# Editing an antibody Fv against ferredoxin

Target, ferredoxin: MIKYNILHYKEDCISCGACAAICPDFWEMDEEGMAHLKESHKVEDHWERQINSEDSRARNQEAAEACPVNIIKLQKID

Starting Fv, with heavy (HC) and light (LC) chains each numbered sequentially: VH: QVQLVQSGAEVKKPGASVKVSCKASGYSFDRALFNWMRQAPGQGLEWMGWILAYNADTKYADKFQGRVTFTLDTSISTAYMELSRLRSDDTAVYYCARHDDFPPAFAYWGQGTLVTVSS VL: DVVMTQSPLSLPVTLGQPASISCRSSQSLLNSSGANNLHWYLQKPGQSPQLLIYKGSKRDSGVPDRFSGSGSGTDFTLKISRVEAEDVGVYYCMQNLKMPYTFGQGTKLEIK

All structures and binding outcomes here are computed predictions, and none comes from an experiment.

## Variant 1: LC N96I

The predicted binding outlook for LC N96I is negative. In the starting design, which serves as the baseline, LC N96 of CDR-L3 only grazes target I14. With isoleucine there, the Fv cannot be placed reliably on the target. So faint an original contact does not explain the setback, and the baseline stays.

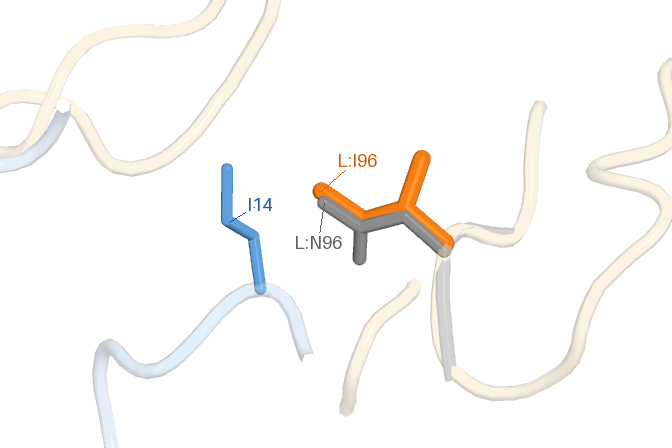
LC N96I near target I14, overlaid on the baseline pose, with the old side chain gray, the new one orange and the target residue blue. Dashes in these pictures mark polar contacts in a single prediction; the text follows the consensus of the predictions, so the two can differ.

## Variant 2: HC R31Y

As for HC R31Y, the Fv is predicted to bind worse. HC R31, in CDR-H1, hydrogen-bonds to target N70 and to the backbone of target E65, whereas the tyrosine variant has no dependable binding mode. A rigid aromatic ring may fit poorly where a flexible side chain is accommodated. The edit is dropped.

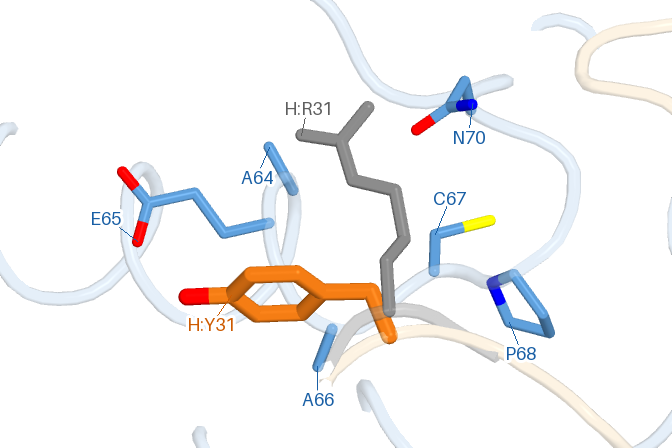
HC R31Y beside target E65, C67, P68 and N70.

## Variant 3: LC N31D

LC N31D greatly weakens predicted binding. LC N31, in CDR-L1, hydrogen-bonds to the backbone of target E11 and rests against target M34. The variant yields no trustworthy complex, so the cause must be inferred: aspartate keeps the shape of asparagine but loses its hydrogen-bond donor and brings negative charge to an acidic loop. Asparagine stays.

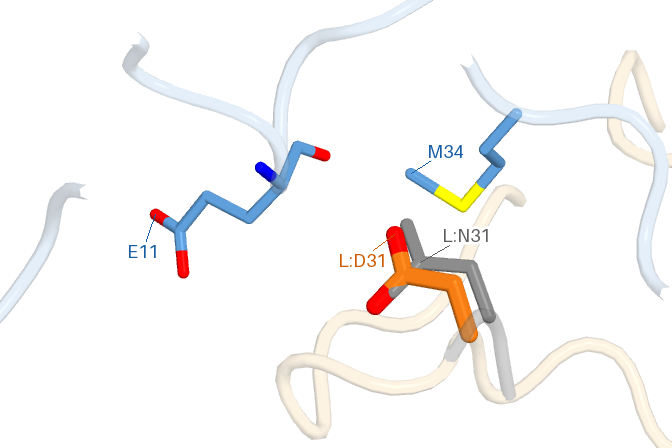
LC N31D overlaid on the baseline pose, with target E11 and M34.

## Variant 4: LC N37D

For LC N37D, the computed outlook is unfavorable. LC N37, also in CDR-L1, makes only marginal contact with target C13, and the aspartate variant has an uncertain placement. Since target E11 and D12 immediately precede that cysteine, charge repulsion is a plausible cause. The baseline is unchanged.

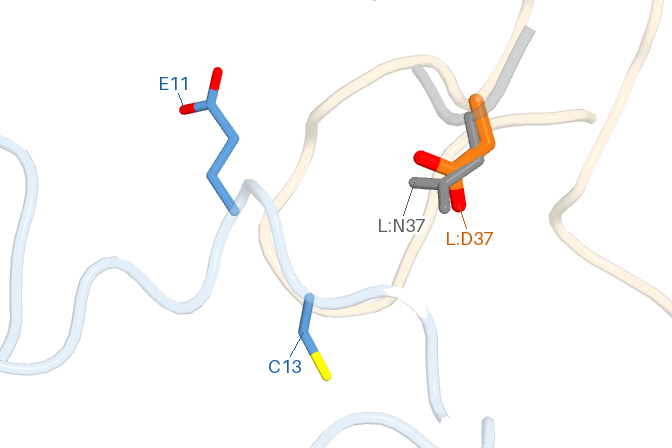
LC N37D with target E11 and C13.

## Variant 5: LC S33E

With LC S33E, the Fv is predicted to bind far better. The serine, in CDR-L1, lies against target K10 and E11. Glutamate keeps those contacts and reaches farther, forming a salt bridge with target K42 while packing against and hydrogen-bonding to target W47. Its length and charge appear well matched to this patch.

Elsewhere, HC L33 gains contact with target I14, while hydrogen bonds disappear between LC S32 and target D30 and between LC Y101 and the target I14 backbone. The variant becomes the baseline.

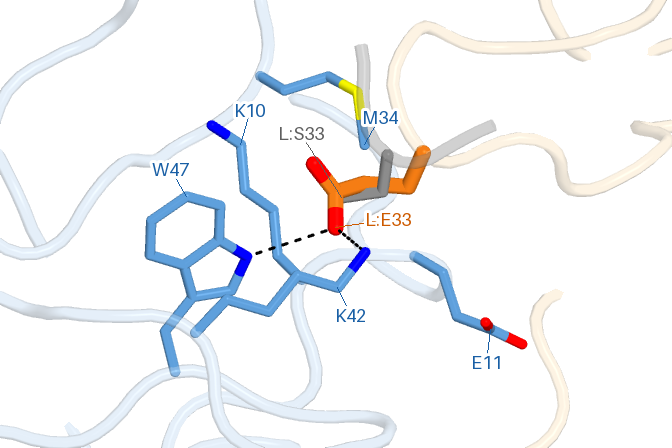
LC S33E among target K10, E11, M34, K42 and W47.

## Variant 6: HC L52G

HC L52G weakens modelled binding. The CDR-H2 leucine sits against target A18, whereas glycine makes no lasting contact. HC R31 also loses its bond to the target E65 backbone, and HC L33 parts from target I14. Removing the side chain probably costs nonpolar packing and may loosen the neighboring loop. Leucine is retained.

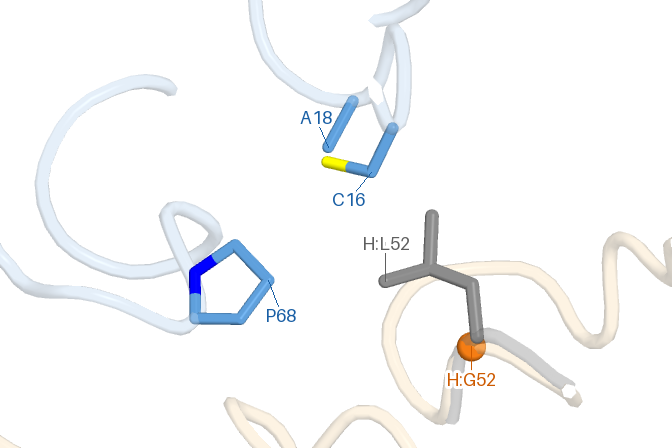
HC L52G with target C16, A18 and P68.

## Variant 7: HC F102M

The predicted outlook for HC F102M is neutral. The CDR-H3 phenylalanine skims target D12, V69 and N70. Methionine settles against target Y9 and I71, and its backbone hydrogen-bonds to that of target V69. HC D101 gains a bond to target N70, but HC R31 loses its bond to the target E65 backbone. Gains and losses may cancel, and the edit is not carried forward.

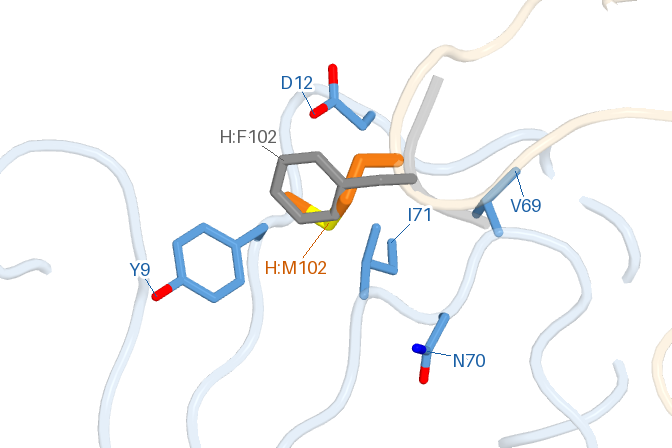
HC F102M among target Y9, D12, V69, N70 and I71.

## Variant 8: LC N31S

As for LC N31S, predicted binding ends up far worse. Serine gives up the asparagine's bond to the target E11 backbone and its packing against target M34, and merely brushes target E32. A new backbone hydrogen bond from LC S32 to target E32 does not compensate. Serine is uncharged, which suggests that the reach and geometry of the amide matter in themselves. The baseline stands.

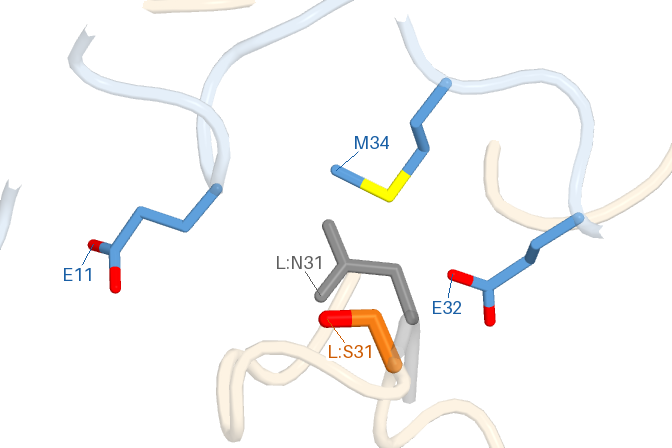
LC N31S with target E11, E32 and M34.

## Variant 9: HC Y54R/HC D100K/LC N37R

HC Y54R/HC D100K/LC N37R strengthens predicted binding. In CDR-H2, HC R54 keeps the tyrosine's packing against target I22 and A66, and engages target E62 through a salt bridge in place of a hydrogen bond and packing. In CDR-H3, HC K100 touches target P68 and V69 as lightly as the aspartate does. LC R37 hydrogen-bonds to the target C13 backbone, where asparagine has no stable contact, and LC S32 gains a backbone hydrogen bond to target E32.

Each edit makes the Fv more positive, which plausibly suits this acidic target, but their contributions cannot be separated. All three enter the baseline.

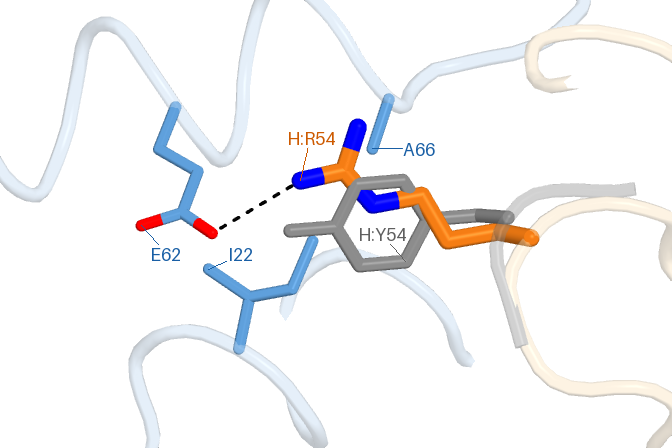
HC Y54R with target I22, E62 and A66.

## Variant 10: LC N31D

On this baseline, the computed outlook for LC N31D is strongly negative. Asparagine still engages the target E11 backbone and target M34, and aspartate again leaves the complex without a reliable arrangement. The added positive charge on the Fv apparently cannot make up for the missing amide. The edit is set aside.

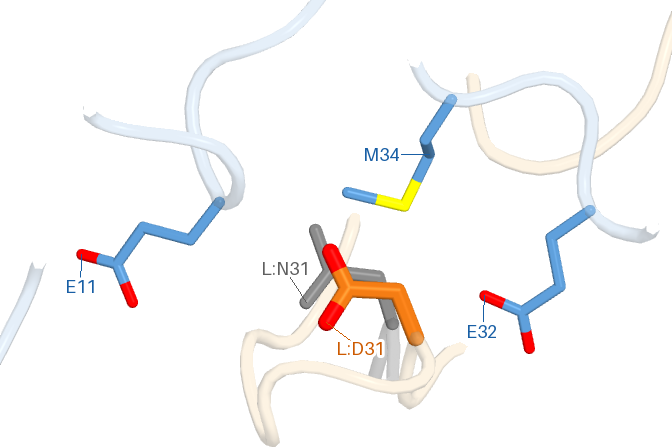
LC N31D with target E11, E32 and M34.

## Variant 11: HC L33Y/HC L52F/HC R54W

With HC L33Y/HC L52F/HC R54W, the Fv is expected to bind far worse. HC L33, in CDR-H1, contacts target I14, C16 and P68, of which tyrosine keeps only I14. HC F52 retains the leucine's contacts with target C16 and A18 and adds P68. HC W54 lies against target A18 and I22, losing the contact with target A66 and the salt bridge to target E62. HC H99 also separates from target I14.

The rings may crowd this surface, and the lost charge pair may add to the cost, but no single edit can be blamed. None is kept.

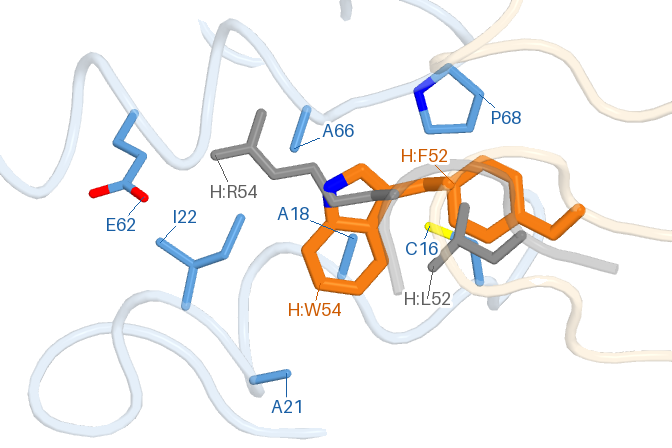
HC R54W and HC L52F with target C16, A18, I22, E62, A66 and P68.

## Variant 12: HC P103K

HC P103K improves modelled binding. Proline and lysine alike only graze target V69, so the effect seems to come through their CDR-H3 neighbors. HC D101 gains a hydrogen bond to target N70, while HC F102 leaves target D12, packs against target Y9 and pairs backbone to backbone with target V69. Removing proline may free the loop to fit more closely, and the positive charge may also help. This variant is the new baseline.

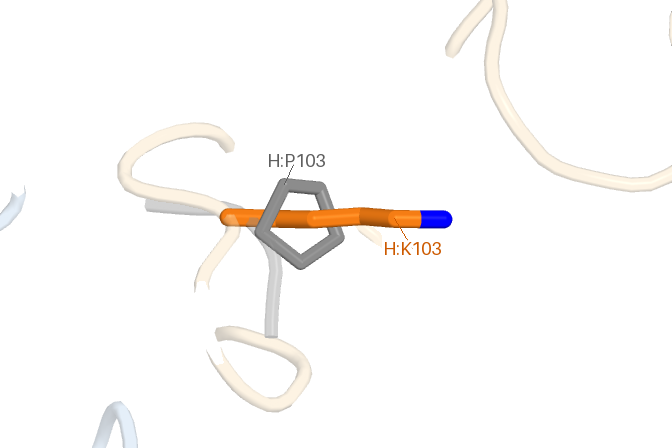
HC P103K, with no target residue near enough to be drawn.

## Variant 13: LC N31D

With HC K103 in place, the predicted outlook for LC N31D is negative. Aspartate makes only glancing contact with target E11, E32 and M34, lacking the asparagine's hydrogen bond and firm packing. HC F102 gains contact with target N70, and LC K55 shifts its packing from target D12 to E11. The result again points to a need for the amide, and the baseline holds.

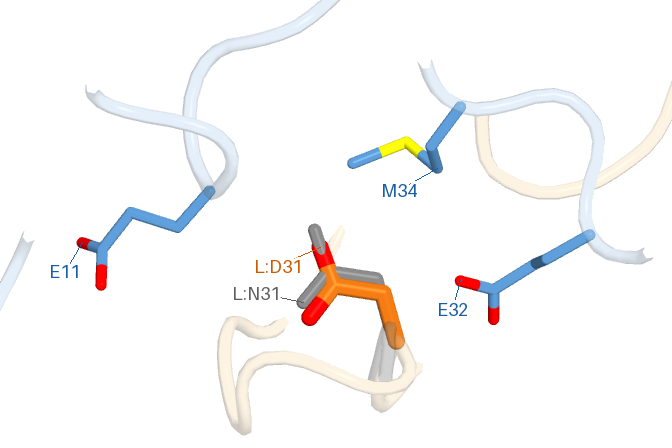
LC N31D beside target E11, E32 and M34.

## Variant 14: LC K55N

As for LC K55N, computed binding ends up far worse. The CDR-L2 lysine forms salt bridges with target E11 and D12, whereas the shorter, neutral asparagine scarcely reaches D12. Packing also lapses between HC R31 and target E65 and between HC L52 and target C16, and LC S32 loses a hydrogen bond to target E32. The lost charge pairing is the likeliest cause. Lysine stays.

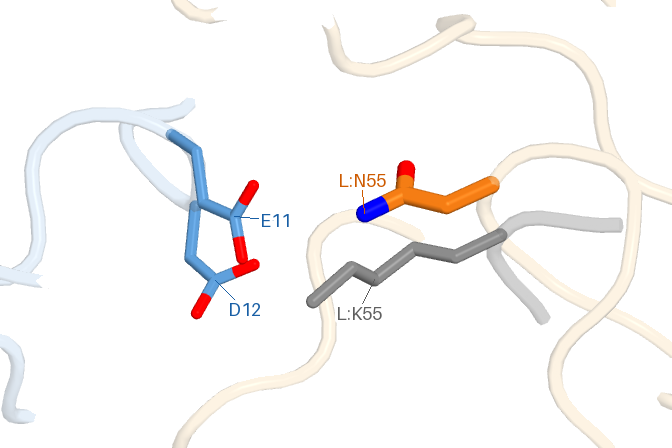
LC K55N with target E11 and D12.

## Variant 15: LC R37V

LC R37V sharply weakens predicted binding. In the current baseline, LC R37 hydrogen-bonds to the backbone of target E11 and C13. The valine variant cannot be positioned with confidence, presumably because a short, nonpolar side chain can neither reach that backbone nor bond to it. Arginine is retained.

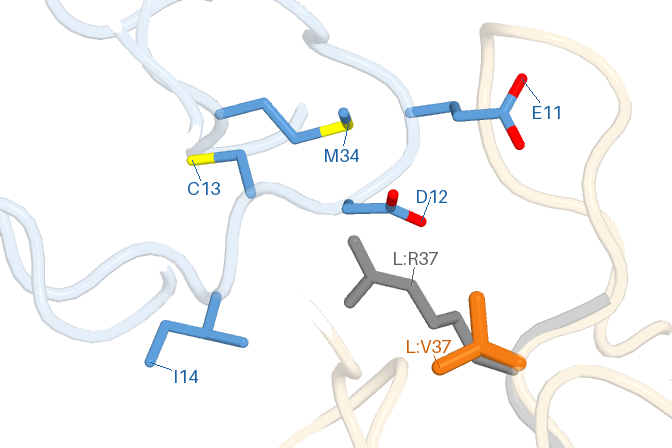
LC R37V overlaid on the baseline pose, with target E11, D12, C13, I14 and M34.

## Variant 16: HC L33Q/HC F102M/LC R37K

The modelled outlook for HC L33Q/HC F102M/LC R37K is neutral. HC Q33 keeps contact with target I14 and P68 but loses C16. HC M102 preserves the packing against target Y9 and I71 and the backbone bond to V69, losing only target K73. LC K37 bonds to the backbone of target E11 and C13 just as arginine does. The survival of most contacts probably explains the similar result. The baseline is unchanged.

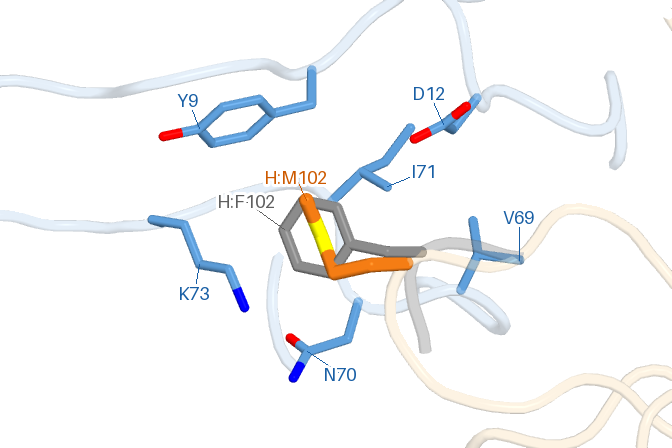
HC F102M with target Y9, V69, I71 and K73.

## Variant 17: HC Y27A/HC R31E/HC N55S

With HC Y27A/HC R31E/HC N55S, the Fv is predicted to bind about as well as before. HC Y27, in CDR-H1, and HC N55, in CDR-H2, have only faint contacts to lose, with target P68 and A21 respectively. HC E31 gives up the arginine's hydrogen bonds to the backbone of target E65 and C67 and only skims that region. The contacts do not explain why this costs so little, and the edits are not carried forward.

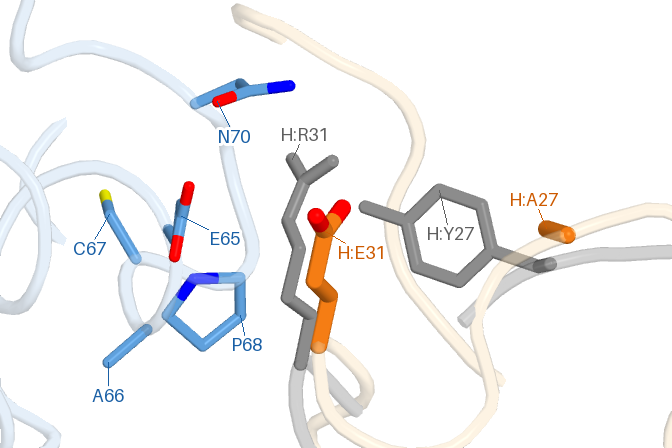
HC R31E and HC Y27A with target E65, A66, C67, P68 and N70.

## The final design

The best design overall is variant 12, which carries HC Y54R/HC D100K/HC P103K/LC S33E/LC N37R. It is predicted to bind far better than the starting Fv, and its interface is modelled with confidence.

Final sequence: VH: QVQLVQSGAEVKKPGASVKVSCKASGYSFDRALFNWMRQAPGQGLEWMGWILARNADTKYADKFQGRVTFTLDTSISTAYMELSRLRSDDTAVYYCARHKDFKPAFAYWGQGTLVTVSS VL: DVVMTQSPLSLPVTLGQPASISCRSSQSLLNSEGANRLHWYLQKPGQSPQLLIYKGSKRDSGVPDRFSGSGSGTDFTLKISRVEAEDVGVYYCMQNLKMPYTFGQGTKLEIK

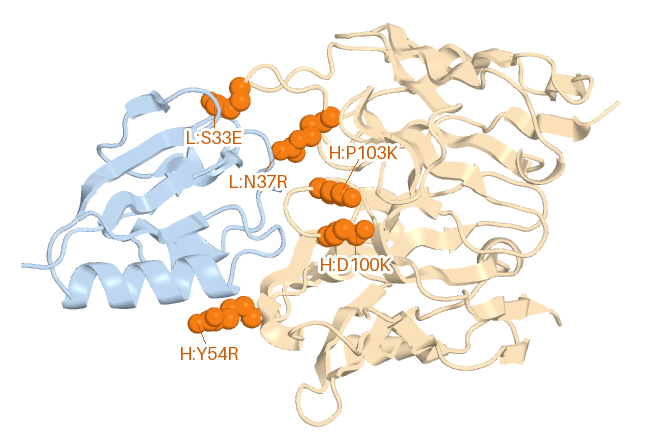
The whole final complex, with ferredoxin pale blue, the Fv pale orange and side chains that differ from the start as orange spheres.

## What ferredoxin wants from a binder

The predictions favor a light chain that meets the acidic loop around target E11 and D12 with hydrogen-bond donors and positive charge. That means asparagine at LC 31, lysine at LC 55 and a long basic side chain at LC 37, either arginine or, apparently, lysine. Charge preference is local, however: LC 33 favors glutamate, which reaches target K42 and W47.

On the heavy chain, the favored design covers target I14, C16, A18 and P68 with HC L33, W50, L52 and H99, and pairs HC R54 with target E62. Lysine is preferred to proline at HC 103, with phenylalanine or, seemingly, methionine at HC 102 lying against target Y9 and I71. HC 27, 31 and 55 tolerate some substitution.

The predictions argue against aspartate or serine at LC 31, aspartate or valine at LC 37, asparagine at LC 55 and isoleucine at LC 96. They also disfavor tyrosine at HC 31, glycine at HC 52, and large aromatic rings placed together at HC 33, 52 and 54.